# Fitting a nanobody to a MerR family regulator

The surface our binder covers is almost entirely helical, with an acidic patch beside a stretch of aliphatic and aromatic side chains. It belongs to a MerR family DNA-binding transcriptional regulator from Niallia taxi, and the sequence shown may be a single domain of that protein. Every structure and binding outcome here is a computational prediction, not a measurement.

Target: MGLTISEVAEKTGISPHTLRSYEKEGLVPTVNRDHNGIRIYEDYYLEWLSFRVCLRSRNMPLSEMKKYVELTQ

Starting nanobody (VHH): QVQLVESGGGLVQAGGTLKLSCAASGSIIGISRMAWYRQAPGKQRELVASIILLGIIKYADSVKGRFTISKDNAENTLYLRMNSLKPEDTAVYYCKARQPARGGFYDYWGQGTQVTVSS

Structure prediction before any mutation:
Amino acid sequence: MGLTISEVAEKTGISPHTLRSYEKEGLVPTVNRDHNGIRIYEDYYLEWLSFRVCLRSRNMPLSEMKKYVELTQ
Amino acid sequence: QVQLVESGGGLVQAGGTLKLSCAASGSIIGISRMAWYRQAPGKQRELVASIILLGIIKYADSVKGRFTISKDNAENTLYLRMNSLKPEDTAVYYCKARQPARGGFYDYWGQGTQVTVSS
Repeated sequence: MGLTISEVAEKTGISPHTLRSYEKEGLVPTVNRDHNGIRIYEDYYLEWLSFRVCLRSRNMPLSEMKKYVELTQ
Repeated sequence: QVQLVESGGGLVQAGGTLKLSCAASGSIIGISRMAWYRQAPGKQRELVASIILLGIIKYADSVKGRFTISKDNAENTLYLRMNSLKPEDTAVYYCKARQPARGGFYDYWGQGTQVTVSS
């Protein structure tokens, strides 16, 4: 079960611009795409996104957030 | 370590309402998802409702329109309000919390609270 970028933005309040920028930071898994190349946000990705947002709300520096991501690999 | 304590279970007549609570304590920073599961005698534990902390909610088809999941972030408590209860809802209800850890995600479970719906 996957959501489009617009559906994620509507449900979370995170702009599509910001959602796309998260992919480039290396903090979350690669977002899946359908056969037309459209982003499909699945639960696994959204759980990591939720974790990232939680750490950001605690003012954790990007370098520390990357450390957490690497520790879960 | 995360500790989860469920409460609010009990015996209720069909058509009735219950509100379950799950208080989370301990190392709760970074919890990404919380959920309610249930297990009836002789059956596998099944998802009832989940909430990804970003506000994405899912329900099992069997409870849609009757149950409502919510979370109070100030109290770190997950709720399940169960309306229009049916005998088929009889089960032990478990709270689950998911958190990133070494090797992926780690799931914490509560001990469960019994819900019994009489006809």

Numbering is sequential along each chain and follows no antibody scheme. At the start, binder I29 in CDR1 rests on target L55 and R58, while S32 lies against target E47. In CDR2, I52, L54 and I56 cover a patch around target T12, L46 and L49. In CDR3, P100 and F105 flank target W48. Binder R33, K58 and R98 form salt bridges to the acidic patch, target D43 and E47.

Mutations are always in the binder. Each design is built on, and compared with, the parent: the best design up to that point.

## Design 1: I29L/R33Y/I52D

The predicted affinity of I29L/R33Y/I52D comes out behind the parent's. No reliable pose emerges, so the new contacts are unknown. R33Y removes a positive charge facing target D43 and E47, while I52D puts a negative one beside target E47, a plausibly unfavorable combination.

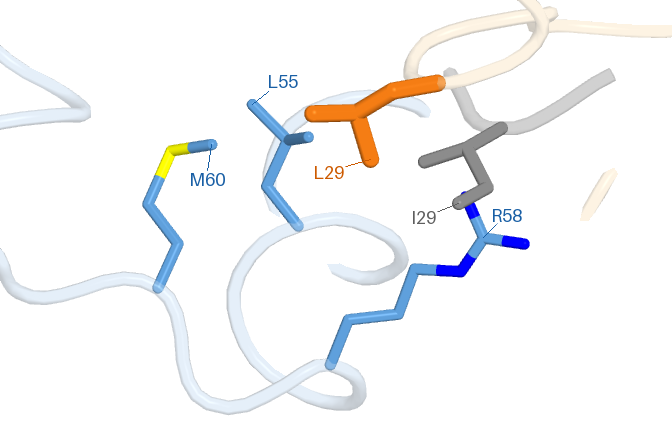
I29L near target L55, R58 and M60, with the old side chain gray, the new one orange and target residues blue. Throughout, dashed lines are the polar contacts of just the one model drawn; a bond that most other predictions lack is treated as absent in the text.

## Design 2: S32V

What S32V does, in the prediction, is leave binding about as it was. Serine touches target E47 and hydrogen-bonds through the backbone to target S50. Valine trades that bond for nonpolar contact across target E47, S50 and F51, apparently an even exchange here. We keep the parent.

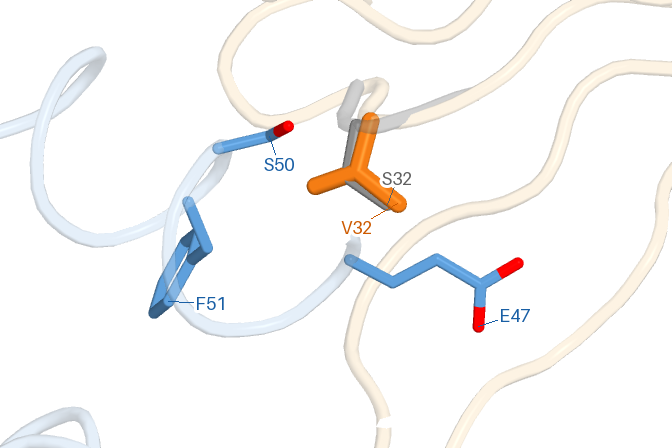
S32V with target E47, S50 and F51.

## Design 3: R33Y

Under R33Y, modelled binding is essentially unaffected. Tyrosine still leans on target E47 but gives up the salt bridges to it and to D43. New contacts may compensate, including binder I29 with target Y68 and a backbone hydrogen bond from binder L53 to target S50. The mutation is not retained.

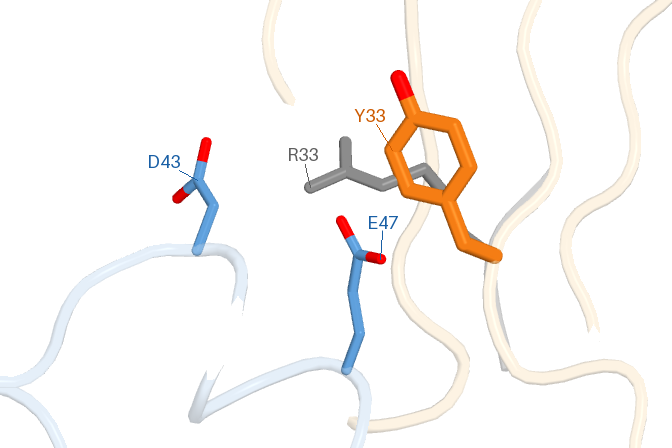
R33Y beside target D43 and E47.

## Design 4: S32Y/P100L/F105V

S32Y/P100L/F105V is expected to render the binder less potent. The complex cannot be placed with confidence. Tyrosine may crowd position 32, and valine offers target Y44 and W48 less surface than phenylalanine does, but the three effects cannot be separated.

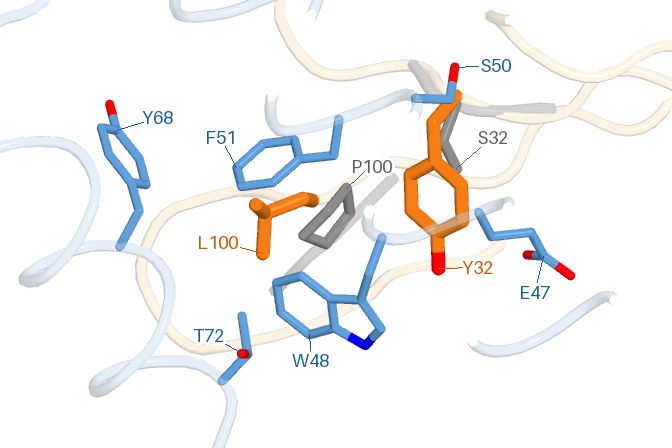
P100L and S32Y, laid onto the parent's pose, near target E47, W48, S50 and F51.

## Design 5: G30I/I52K/A101Y

Set against the parent, G30I/I52K/A101Y shows inferior predicted binding. Its pose is uncertain. Two small residues at the interface's edge become bulky, and a charge replaces the isoleucine lying on target L46 and E47. Any of these could be responsible.

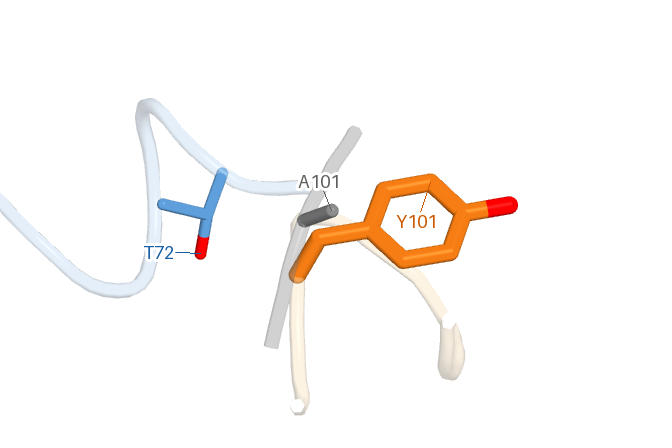
A101Y near target T72.

## Design 6: R98E/P100N/G103Y

With R98E/P100N/G103Y, we likely have a poorer binder, by prediction. There is no dependable pose to inspect. Chemically, R98E turns a salt-bridge partner of target E47 into a like charge, and P100N offers a polar amide to the rings of target W48 and F51.

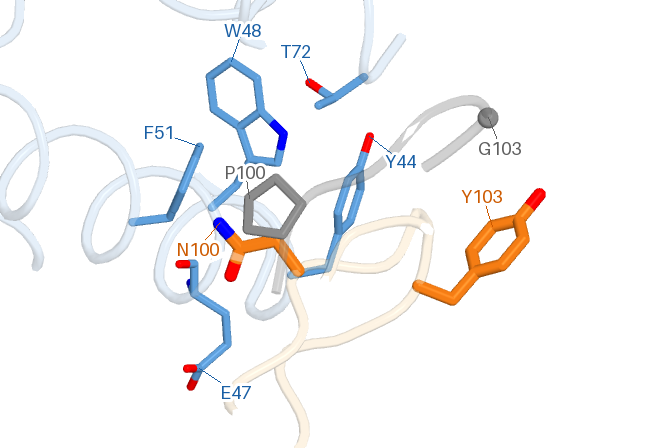
P100N and G103Y near target W48, F51 and T72.

## Design 7: I29F/L54V/P100I

The computed affinity of I29F/L54V/P100I comes out ahead, and this design becomes the parent. F29 keeps the contact with target L55 and reaches C54 and Y68. V54 lets go of target V53 but gains a backbone hydrogen bond to S50. I100 keeps target W48 and F51 and adds T72.

Binder S32 loses its backbone bond to target S50, binder L53 gains one, and binder G103 bonds to the backbone of target L71. Fuller nonpolar coverage and better backbone pairing may both help, though no single mutation can take the credit.

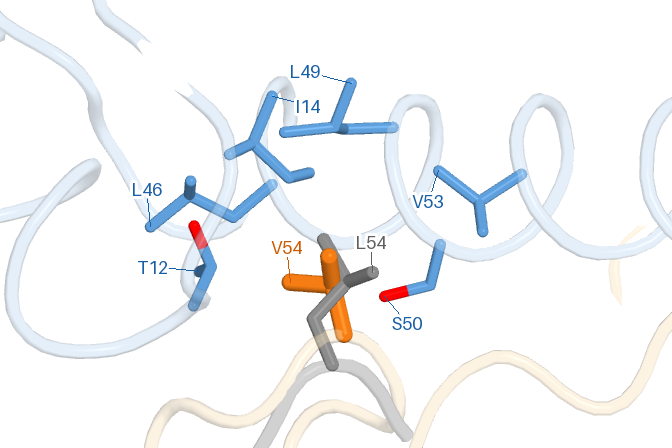
L54V among target T12, L46, L49, S50 and V53.

## Design 8: V54I/R102G/G104R

What V54I/R102G/G104R does in the model is reduce binding. Isoleucine touches more of the target, adding L46 and V53, but neither G102 nor R104 holds a lasting contact. The backbone bonds from binder 103 and 104 to target L71 and T72 disappear, suggesting that losses in CDR3 outweigh any gain in CDR2.

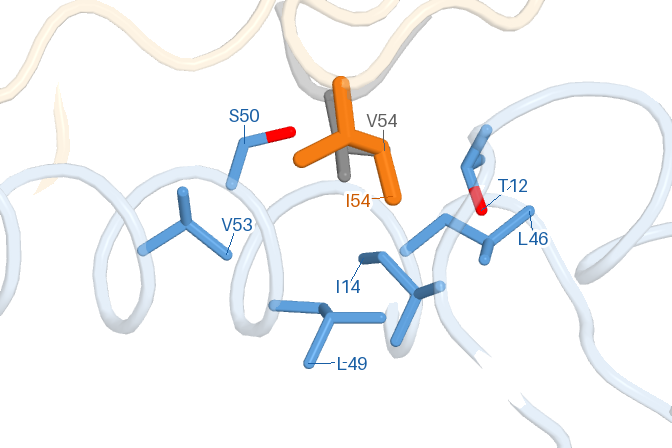
V54I among target T12, L46, L49, S50 and V53.

## Design 9: S32V/I52M/G103Y

Under S32V/I52M/G103Y, predicted binding is about the same, so the parent stays. V32 exchanges a hydrogen bond to target E47 for contact extending to S50 and F51. M52 keeps target D43 and L46 but leaves E47, and Y103 loses the backbone bond to target L71. Gains and losses may cancel.

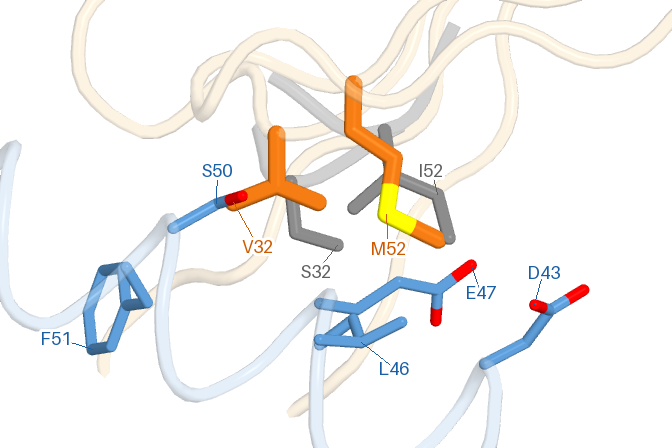
I52M and S32V with target D43, L46, E47, S50 and F51.

## Design 10: S32R/A101H/R102H

S32R/A101H/R102H renders the binder less potent in the calculation. R32 leaves target E47, despite its complementary charge, and stretches along S50, F51 and C54. H101 only grazes the target, while H102 meets target L71. Binder V54 and I100 lose target L49 and T72, respectively, so the new contacts may come at the expense of the existing fit.

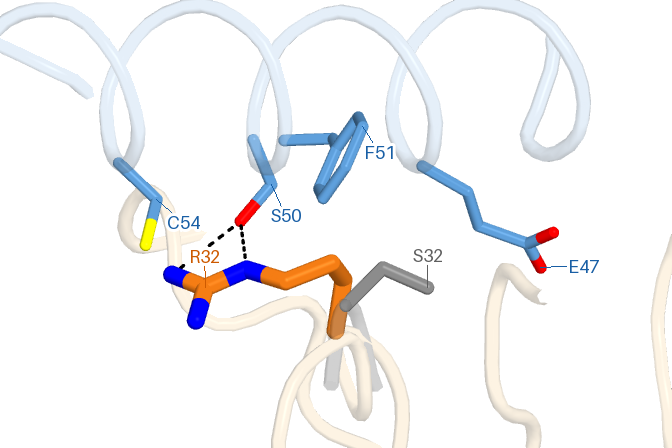
S32R with target E47, S50, F51 and C54.

## Design 11: R102N

Compared with the parent, R102N is predicted to be inferior at binding. Both side chains merely brush target L71 and T72, yet neighboring binder G103 loses its backbone bond to L71. A residue with little direct contact may still help position its loop.

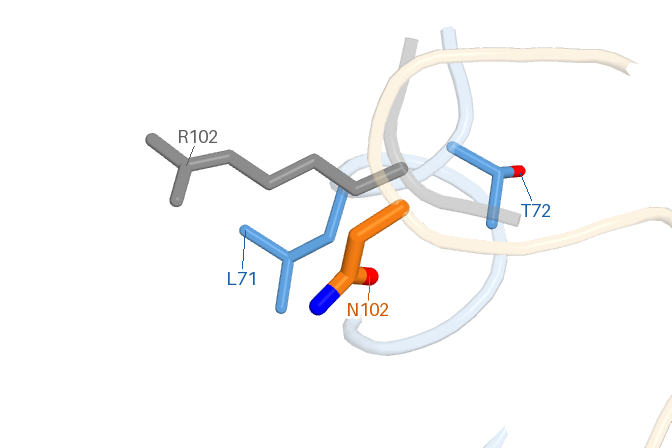
R102N near target L71 and T72.

## Design 12: F29L/G103D/F105I

F29L/G103D/F105I likely makes a poorer binder, according to the model. L29 touches target L55 and R58 but misses C54 and Y68. D103 loses the backbone bond to target L71, and I105 leaves target Y44 and scarcely reaches W48. Smaller aliphatic groups seem to cover less than the rings they replace.

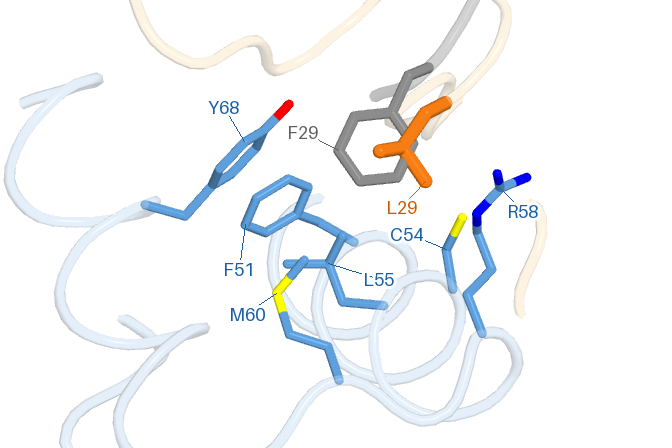
F29L near target C54, L55, R58 and Y68.

## Design 13: S32R/I56E/A101Q

The predicted affinity of S32R/I56E/A101Q comes out far behind. No trustworthy pose is found. Arginine again brings bulk to position 32, and glutamate replaces an isoleucine lying against target L3 and K11. Lost nonpolar contact may matter, but without a pose the cause stays open.

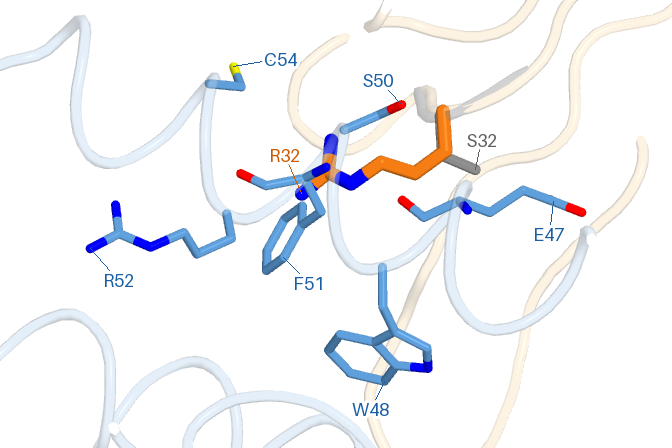
S32R, laid onto the parent's pose, near target E47, S50, F51 and C54.

## Design 14: S32V

What S32V does on this parent is boost predicted binding by a large margin, and we carry it forward. Valine gives up serine's hydrogen bond to target E47 and lies across E47, S50 and F51. Binder L53 switches from hydrogen-bonding with target S50 to resting against it.

Valine makes the same contacts in design 2, where the outcome is neutral, so contacts alone do not explain the gain. Its benefit appears to depend on the I29F/L54V/P100I background, and in design 9 the accompanying mutations probably mask it.

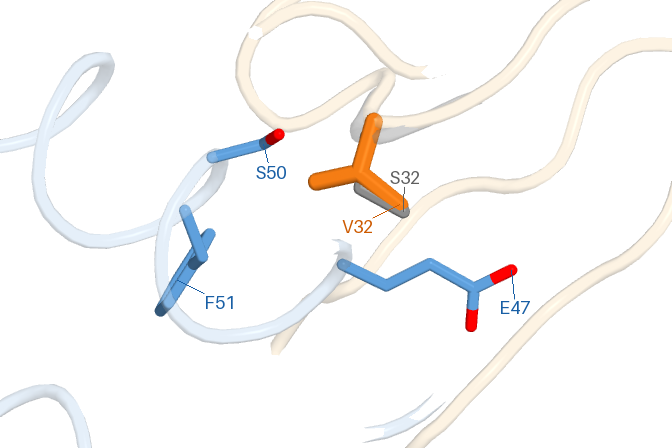
S32V against target E47, S50 and F51.

## Design 15: R33K

Under R33K, computed binding is practically unaffected. Lysine preserves the salt bridges to target D43 and E47, so either positive side chain seems to serve. The parent keeps its arginine.

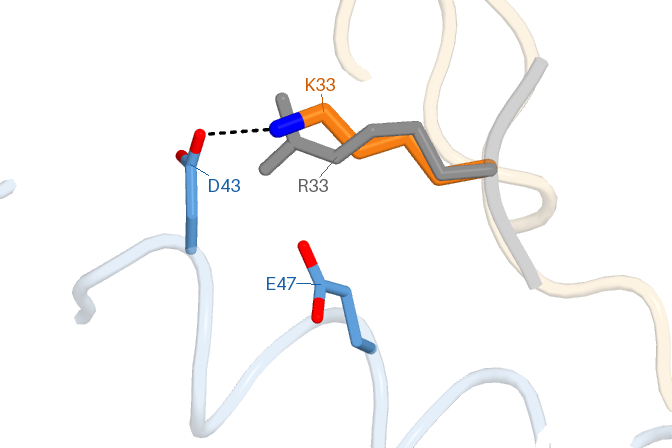
R33K with target D43 and E47.

## Design 16: V54G/G55S/A101V

V54G/G55S/A101V is predicted to render the binder less potent. Glycine abandons valine's contacts with target T12, L49 and S50. S55 gains a hydrogen bond to the backbone of target K11, while V101 only skims the target. CDR3 also loses its backbone bonds to target L71 and T72, so the disturbance seems to span both loops.

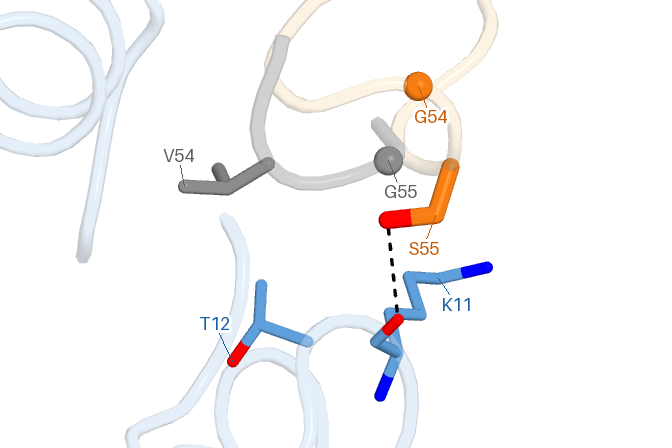
V54G and G55S near target K11 and T12, with the old binder laid onto the new pose.

## Design 17: G104T

Set against the parent, G104T shows inferior modelled binding. Position 104 loses its backbone bond to target T72, binder G103 loses its bond to target L71, and binder I100 no longer reaches T72. Glycine probably permits a backbone shape or close approach that side chains hinder, which also fits G104R in design 8.

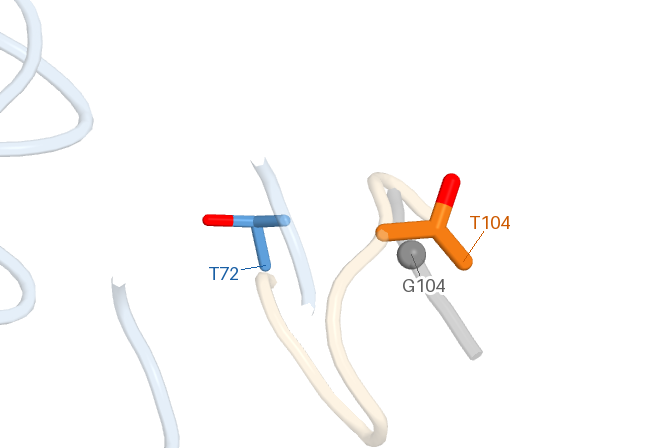
G104T near target T72.

## Design 18: F29D/G30V/G104R

With F29D/G30V/G104R, the prediction is for a far poorer binder. D29 forms a salt bridge with target R58 but gives up the ring's contacts with C54, L55 and Y68. V30 settles against target F51 and C54, while CDR3 again loses its backbone bonds. The new contacts apparently cannot repay these losses.

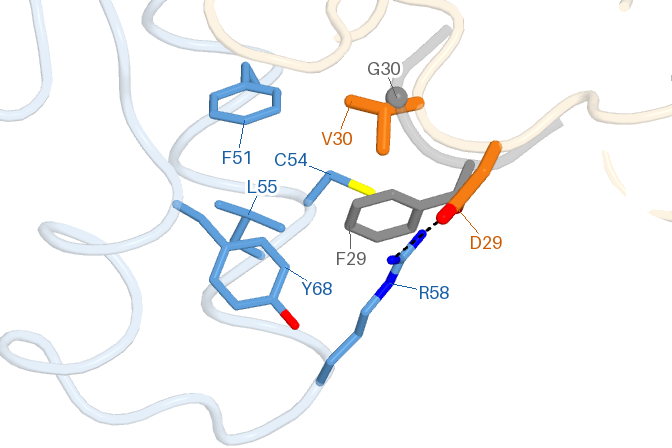
F29D and G30V near target F51, C54, L55, R58 and Y68.

## Design 19: F29K/I52L/F105G

The expected affinity of F29K/I52L/F105G comes out far behind. K29 only grazes the like-charged target R58, and G105 leaves target Y44 and W48 uncovered. L52 stays on target L46, but the CDR3 backbone bonds vanish. Removing both aromatic rings is a likely cause.

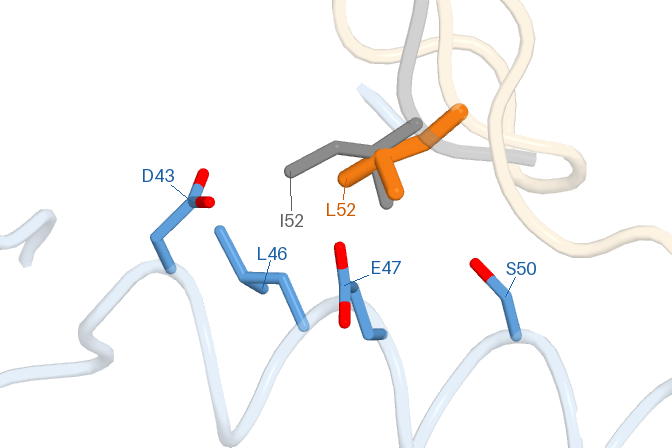
I52L with target D43, L46, E47 and S50.

## The resulting nanobody

The best design overall is design 14, carrying I29F/S32V/L54V/P100I. It is predicted to bind far better than the starting nanobody, with moderate confidence in the modelled interface.

Final sequence: QVQLVESGGGLVQAGGTLKLSCAASGSIFGIVRMAWYRQAPGKQRELVASIILVGIIKYADSVKGRFTISKDNAENTLYLRMNSLKPEDTAVYYCKARQIARGGFYDYWGQGTQVTVSS

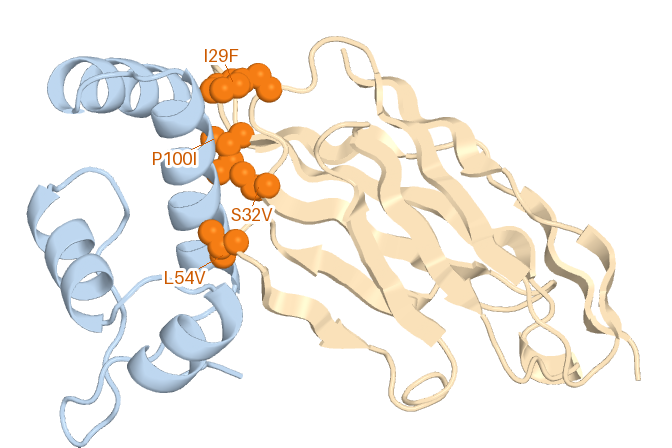
The whole final complex, with the target pale blue, the binder pale orange and the side chains that differ from the start as orange spheres.

## What this target wants from a binder

The predictions favor nonpolar coverage of the helices. Phenylalanine at binder position 29 spans target C54, L55, R58 and Y68, while I100 and F105 flank target W48. In CDR2, I52, V54 and I56 cover the patch around target T12, L46 and L49. These preferences come from combined mutations. The clearest isolated gain is valine at binder 32, against target E47, S50 and F51, although it appears only with F29, V54 and I100 present.

At target D43 and E47, the favored design keeps binder R33, K58 and R98. Position 33 tolerates lysine and, in the starting design, tyrosine. The other two are never changed alone.

The predictions also favor leaving the CDR3 tip, R102, G103 and G104, intact, so that its backbone can pair with target L71 and T72. They argue against a side chain at binder 104 and, less directly, against charge at 29, 52 or 56, bulk at 32, an acid at 98, and loss of the ring at 105.